The starting design is a 72-residue helical minibinder, modelled with its first two helices, the following loop and its fourth helix against YtfJ, an uncharacterized Escherichia coli protein.

Target sequence: HQFETGQRVPPIGITDRGELVLDKDQFSYKTWNSAQLVGKVRVLQHIAGRTSAKEKNATLIEAIKSAKLPHDRYQTTTIVNTDDAIPGSGMFVRSSLESNKKLYPWSQFIVDSNGVALGAWQLDEESSAVVVLDKDGRVQWAKDGALTPEEVQQVMDLLQKLLK

Starting binder: ERIEEMIDRMVEVVKRHGVDDAGAFFAFLPEAKLESYITALERRLRESSGEEARYVQALLDEARRIYERRRQ

The binder's first helix gathers Met6, Arg9, Met10 and Val13 around target Phe92. Its second helix hydrogen-bonds to target Thr51 and lays Phe25 and Phe28 against the surface, while Arg65 and Arg69 in the fourth form salt bridges with target Glu55.

Every structure and binding outcome here comes from computation, not experiment. Each variant mutates the best binder so far, called the reference, and is compared with it.

What does Ala22Tyr + Phe28Asn + Pro30Tyr do? Ala22 grazes target Phe92, and loop residue Pro30 rests on target Ser99, Asn100 and Leu103. Phe28 nestles among target Ile47, Gly49, Lys54, Val80 and Val93, with a backbone hydrogen bond to target Asn100. The predicted loss is large. No reliable pose emerges; removing a ring from a largely nonpolar pocket is a plausible cause, though not isolated here.

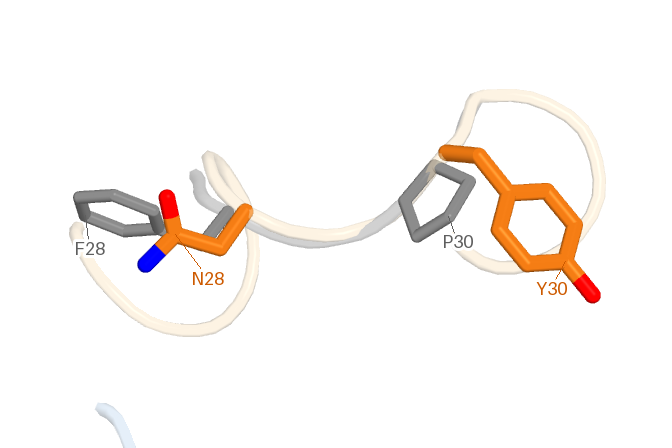
Phe28Asn + Pro30Tyr, with the old binder overlaid on the new pose; close-ups show old side chains gray, new ones orange and any target residues blue. Each close-up shows one of several predicted models, with close polar atoms joined by dashes; the text counts only contacts that most of the models share.

How does Ala22Pro + Phe28Trp fare, changing that same light contact and pocket residue? It ranks far worse, with no dependable placement. Tryptophan may be too bulky, or proline may distort the second helix.

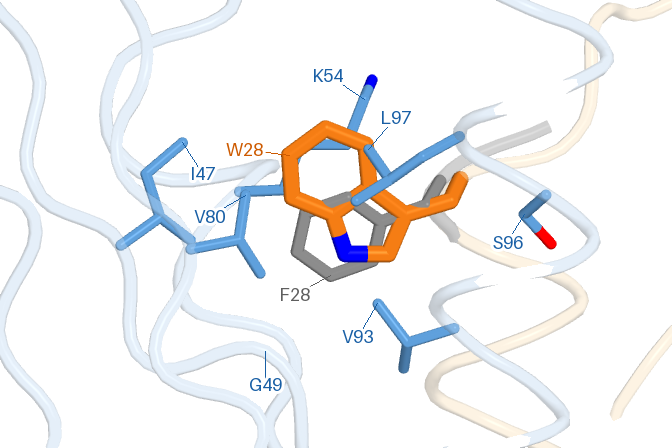
Phe28Trp with target Ile47, Gly49, Lys54, Val80 and Val93.

What about Leu29His + Glu62Gln? Leu29, in the loop, leans on target Ser96, and Glu62, in the fourth helix, skims target Thr51. The pair is expected to enhance affinity and becomes the reference. His29 keeps the serine contact, while Gln62 has no steady partner. Binder Phe25 gains contact with target Ser89 but loses its backbone hydrogen bond to target Ser96. These shifts offer no clear explanation.

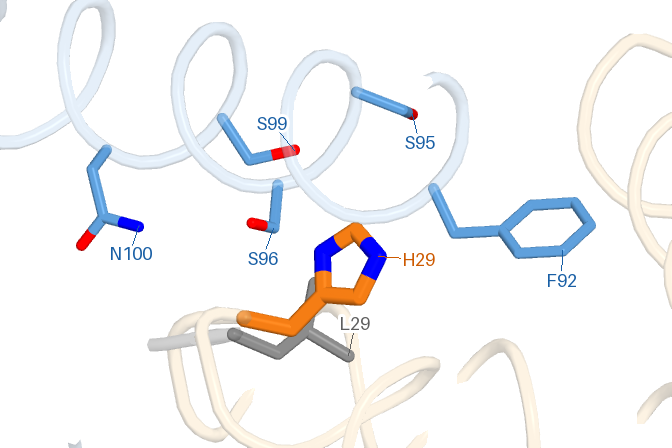
Leu29His with target Ser95, Ser96, Ser99 and Asn100.

What follows from Arg9Lys + Asp21Ala + His29Leu? Arg9 lies against target Met91 and Phe92, Asp21 in the second helix against target Ile86, and His29 against target Ser96. The variant ranks better and is carried forward. Lys9 retains only target Phe92, Ala21 brushes target Ile86, Pro87, Ser89 and Phe92, and the restored Leu29 meets target Ser96. Binder Phe25 recovers its backbone bond. Removing a charge beside nonpolar residues may help, but no mutation is tested alone.

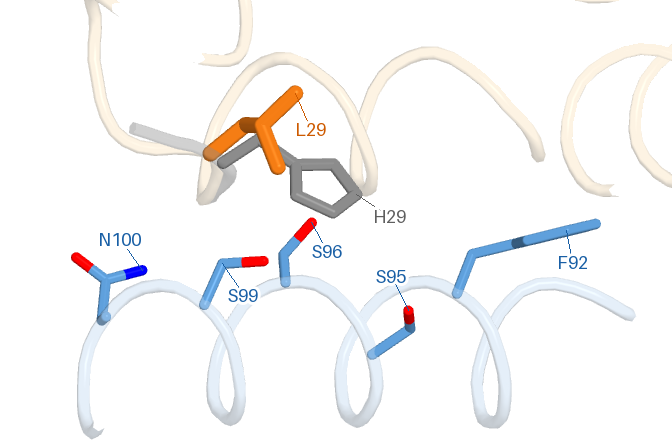
His29Leu with target Ser95, Ser96, Ser99 and Asn100.

Where does Met6Tyr + Phe25Tyr + Phe28Met land? Met6 and Phe25 both press on target Phe92, while Phe28 occupies its pocket. This combination is predicted to weaken binding greatly, and its pose is uncertain. Flexible methionine may replace a flat ring poorly, or the tyrosines may crowd target Phe92.

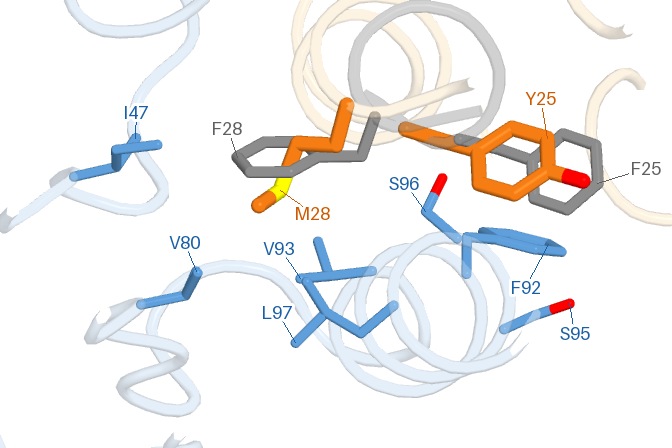
Phe25Tyr + Phe28Met with target Ile47, Val80, Phe92 and Ser96.

What happens with Asp20Phe + Ala27Glu, both in the second helix? Asp20 just reaches target Ile86, and Ala27 sits against target Thr51 and Lys54. Affinity is expected to fall sharply. Phe20 adds little contact, while Glu27 meets target Thr51 and Ser52 close to target Glu55. Binder Gly23 and Ala24 lose their backbone hydrogen bonds to target Thr51, suggesting that repulsion between the glutamates displaces the helix.

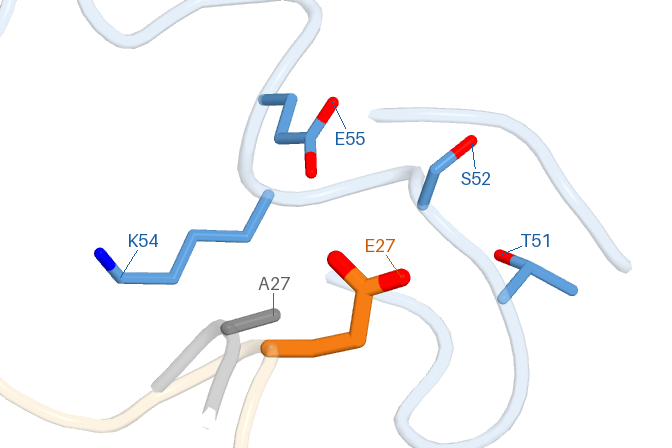
Ala27Glu with target Thr51, Ser52, Lys54 and Glu55.

How does His17Ile compare? His17, in the first helix, rests on the target loop at Pro87 and Gly88. A slight predicted gain makes this the reference. Ile17 only grazes target Ile86, Pro87 and Gly88, so tighter packing is not the explanation; a less polar side chain may suit this loop.

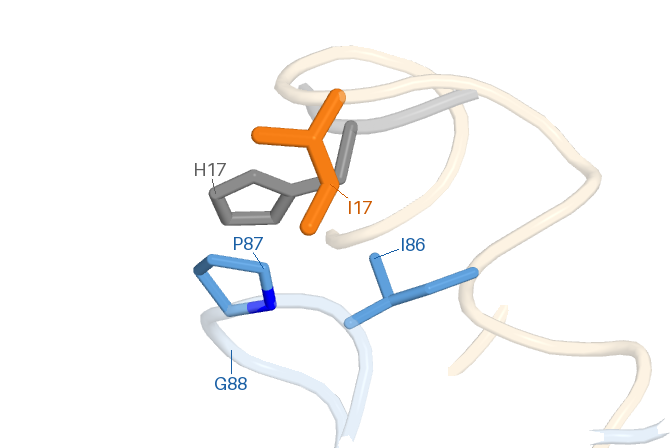
His17Ile with target Ile86, Pro87 and Gly88.

What does Phe25His change? Phe25 contacts target Phe92 and makes a backbone hydrogen bond to target Ser96. Predicted binding is about the same, so the reference stays. His25 adds hydrogen bonds to target Ser96 and the backbone of target Phe92, but binder Ala24 loses its hold on target Arg50 and Thr51. The gains and losses may cancel.

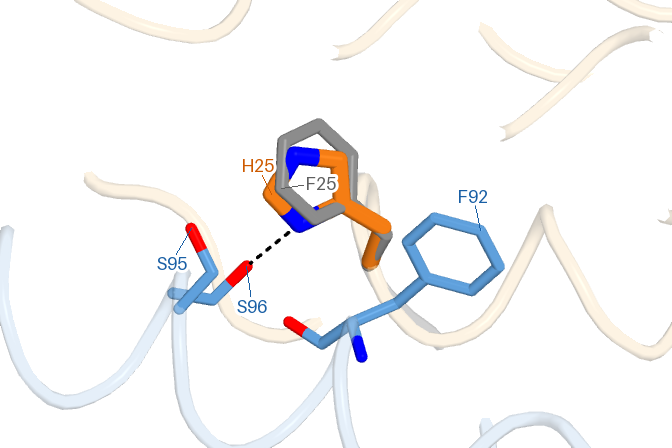
Phe25His with target Phe92, Ser95 and Ser96.

And Ile17Tyr + Gly23Ser + Lys33Glu? Ile17 skims the target loop, Gly23 bonds through its backbone to target Thr51, and Lys33, in the third helix, scarcely reaches target Ser99. The variant ranks far worse. Yet Tyr17 settles on target Gly88, and Ser23 and Glu33 add hydrogen bonds to target Thr51 and Ser99, respectively. Binder Ala24 leaves target Arg50, but the contacts hardly explain so large a drop.

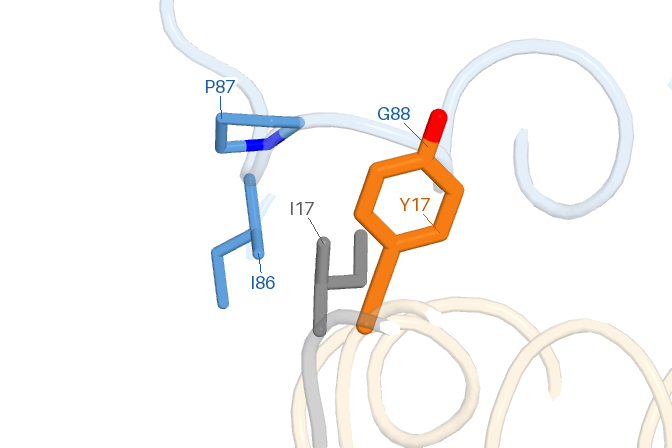
Ile17Tyr with target Ile86, Pro87 and Gly88.

What comes of Ala21Thr, where alanine lightly touches target Ile86, Ser89 and Phe92? The ranking hardly moves, and alanine stays. Thr21 also makes only glancing contacts, which suggests room for a small polar side chain.

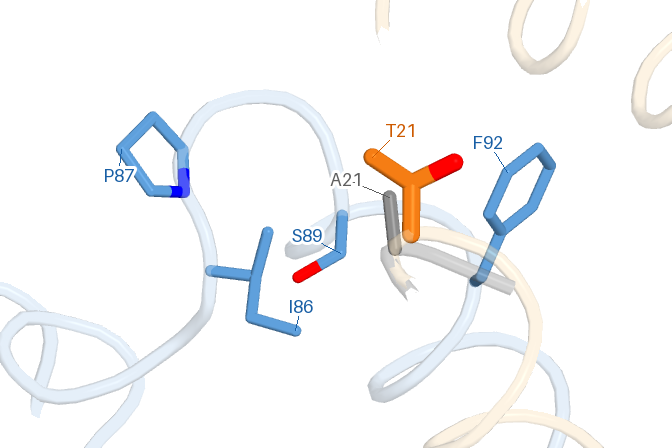
Ala21Thr with target Ile86, Pro87, Ser89 and Phe92.

How about Ala24Thr, one turn along? Ala24 lies against target Arg50 and makes a backbone hydrogen bond to target Thr51. Expected affinity is essentially unchanged, and the mutation is not kept. Thr24 still meets the arginine, but binder positions 23 and 24 lose their bonds to target Thr51. New packing on target Gly88, Phe92 and Ser95 may compensate.

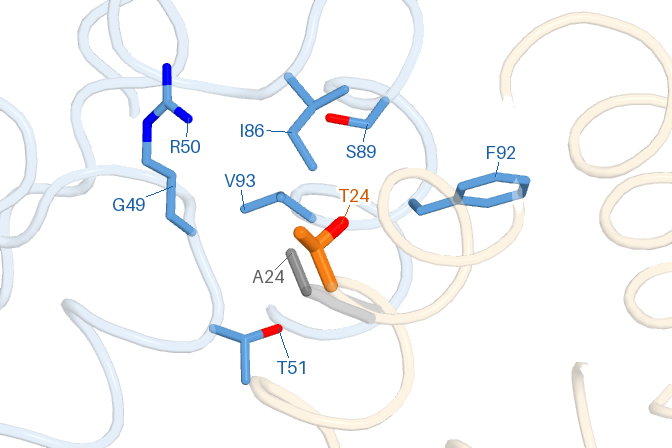
Ala24Thr with target Gly49, Arg50, Thr51 and Phe92.

What is the effect of Arg2Tyr + Asp20Glu + Ser36Arg? Neither Arg2, near the chain's start, nor Ser36, in the third helix, has a steady target contact, and Asp20 brushes target Ile86. The variant ranks about level, leaving the reference in place. The replacements are just as peripheral, probably why they matter little.

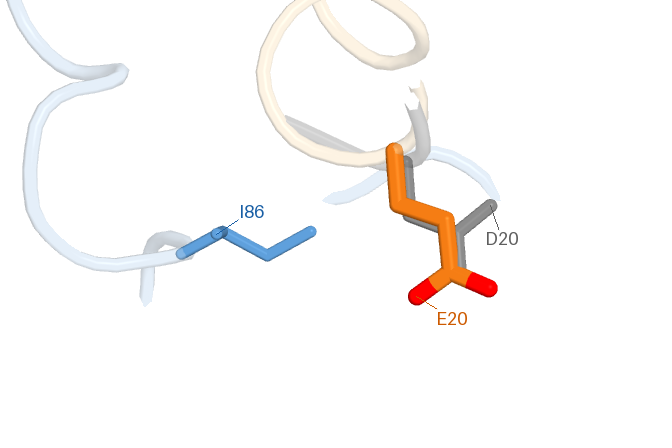
Asp20Glu with target Ile86.

How does Ala21Leu + Gly23Asn turn out? Ala21 grazes target Ile86, Ser89 and Phe92, and Gly23 holds target Thr51 through its backbone. The result is a large predicted loss. Leu21 presses on target Ile86, Gly88 and Ser89, and Asn23 keeps the backbone bond. However, binder Ala27, Phe28 and Ile66 lose target Lys54, Ile47 and Thr51, respectively, as though added bulk levers the binder out of position.

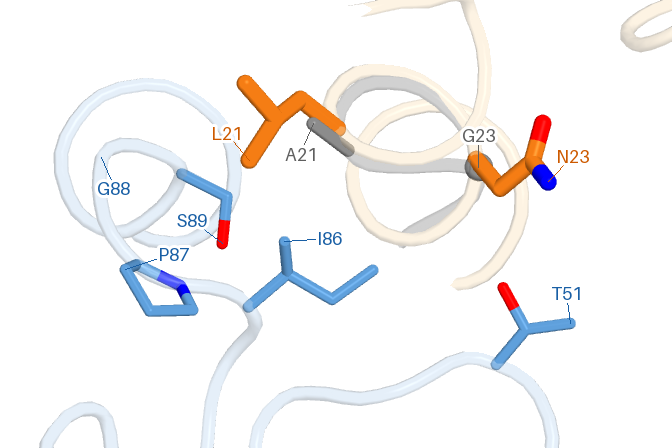
Ala21Leu + Gly23Asn with target Thr51, Ile86, Gly88 and Ser89.

What of Asp20Asn + Ala21Ile, replacing two residues that lightly touch target Ile86? The pair is expected to reduce affinity. Asn20 remains marginal, while Ile21 lies against target Gly88, Ser89 and Phe92. Binder Lys9 loses target Phe92, and binder Phe28 again loses target Ile47. Bulk at position 21 may be responsible, although neither leucine nor isoleucine is tried alone.

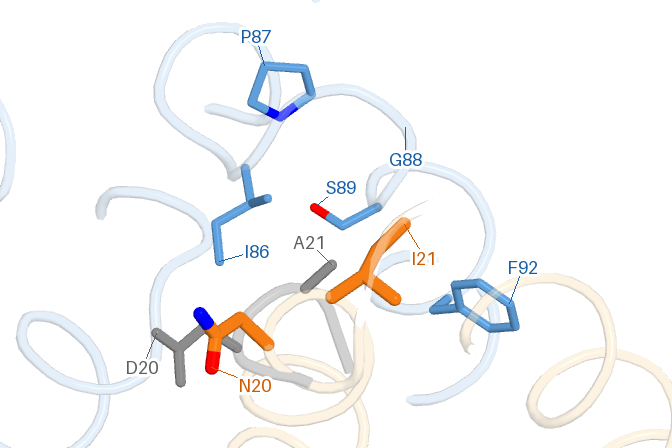
Asp20Asn + Ala21Ile with target Ile86, Gly88, Ser89 and Phe92.

What does Phe28Gln do by itself? In the reference, the ring sits among target Ile47, Gly49, Lys54 and Val80. The mutation is predicted to weaken binding severely, leaving no trustworthy pose. This isolates position 28, where a polar amide probably cannot replace the ring's nonpolar packing.

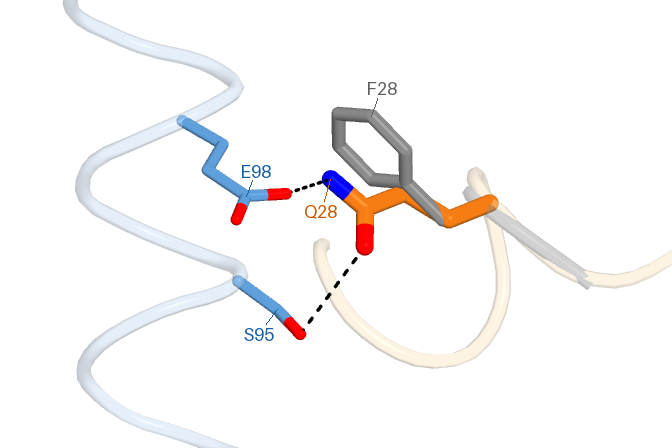
Phe28Gln with target Ser95 and Glu98, the old binder overlaid on the new pose.

Where does Ile17Tyr + Gly23Ser + Phe25His stand? Ile17 skims the target loop, Gly23 bonds to target Thr51, and Phe25 meets target Phe92 and Ser96. It roughly ties with the reference, which is retained. Tyr17 rests on target Pro87 and Gly88, while Ser23 and His25 add hydrogen bonds to target Thr51, Phe92 and Ser96. Comparison with Ile17Tyr + Gly23Ser + Lys33Glu suggests that either Glu33 is harmful or His25 offsets a cost of the shared mutations.

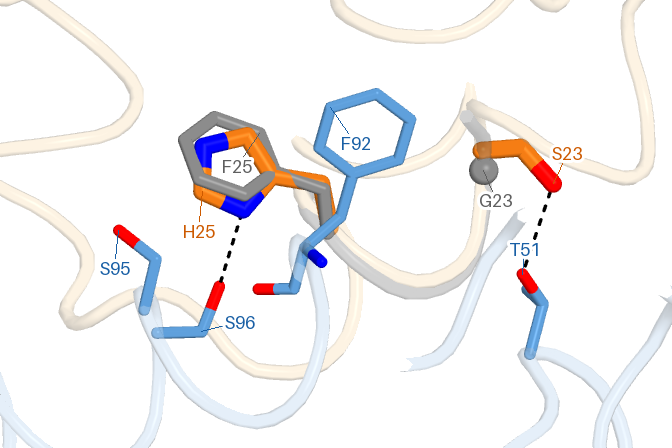
Gly23Ser + Phe25His with target Thr51, Phe92, Ser95 and Ser96.

The best design overall carries Arg9Lys + His17Ile + Asp21Ala + Glu62Gln. It ranks far better than the start, and its interface is predicted with moderate confidence.

Final binder: ERIEEMIDKMVEVVKRIGVDAAGAFFAFLPEAKLESYITALERRLRESSGEEARYVQALLDQARRIYERRRQ

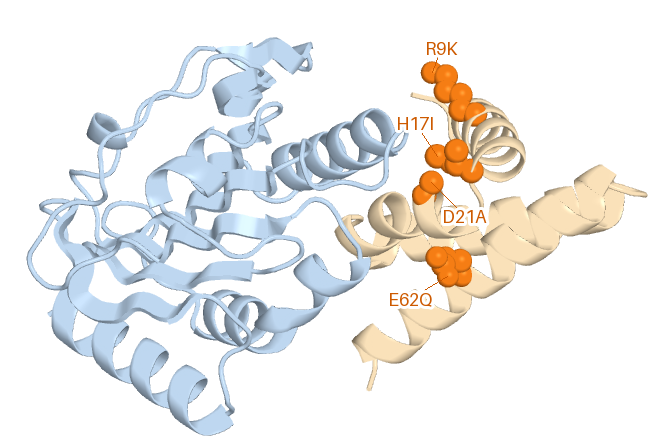
The final complex, with the target pale blue, the binder pale orange and side chains that differ from the start as orange spheres.

Against this target, the predictions favor phenylalanine at binder position 28, seated by target Ile47 and Val80; every variant replacing it ranks far worse. Binder Met6, Lys9, Met10, Val13 and Phe25 supply nonpolar surface around target Phe92, with histidine also accepted at 25. Small residues at binder positions 23, 24 and 27 lie close to target Thr51, and threonine is tolerated at 24. Binder Leu29, Pro30 and Ile66 add packing, and Arg69 pairs with target Glu55, though none is tested alone.

Beside the target loop at Ile86 to Gly88, the predictions favor a small, uncharged residue at binder position 21 and, slightly, isoleucine over histidine at 17. Combined mutations suggest avoiding bulk at 21 and negative charge at 27, near target Glu55. Extra hydrogen bonds or local packing do not by themselves bring a predicted gain, particularly when existing contacts are lost in exchange.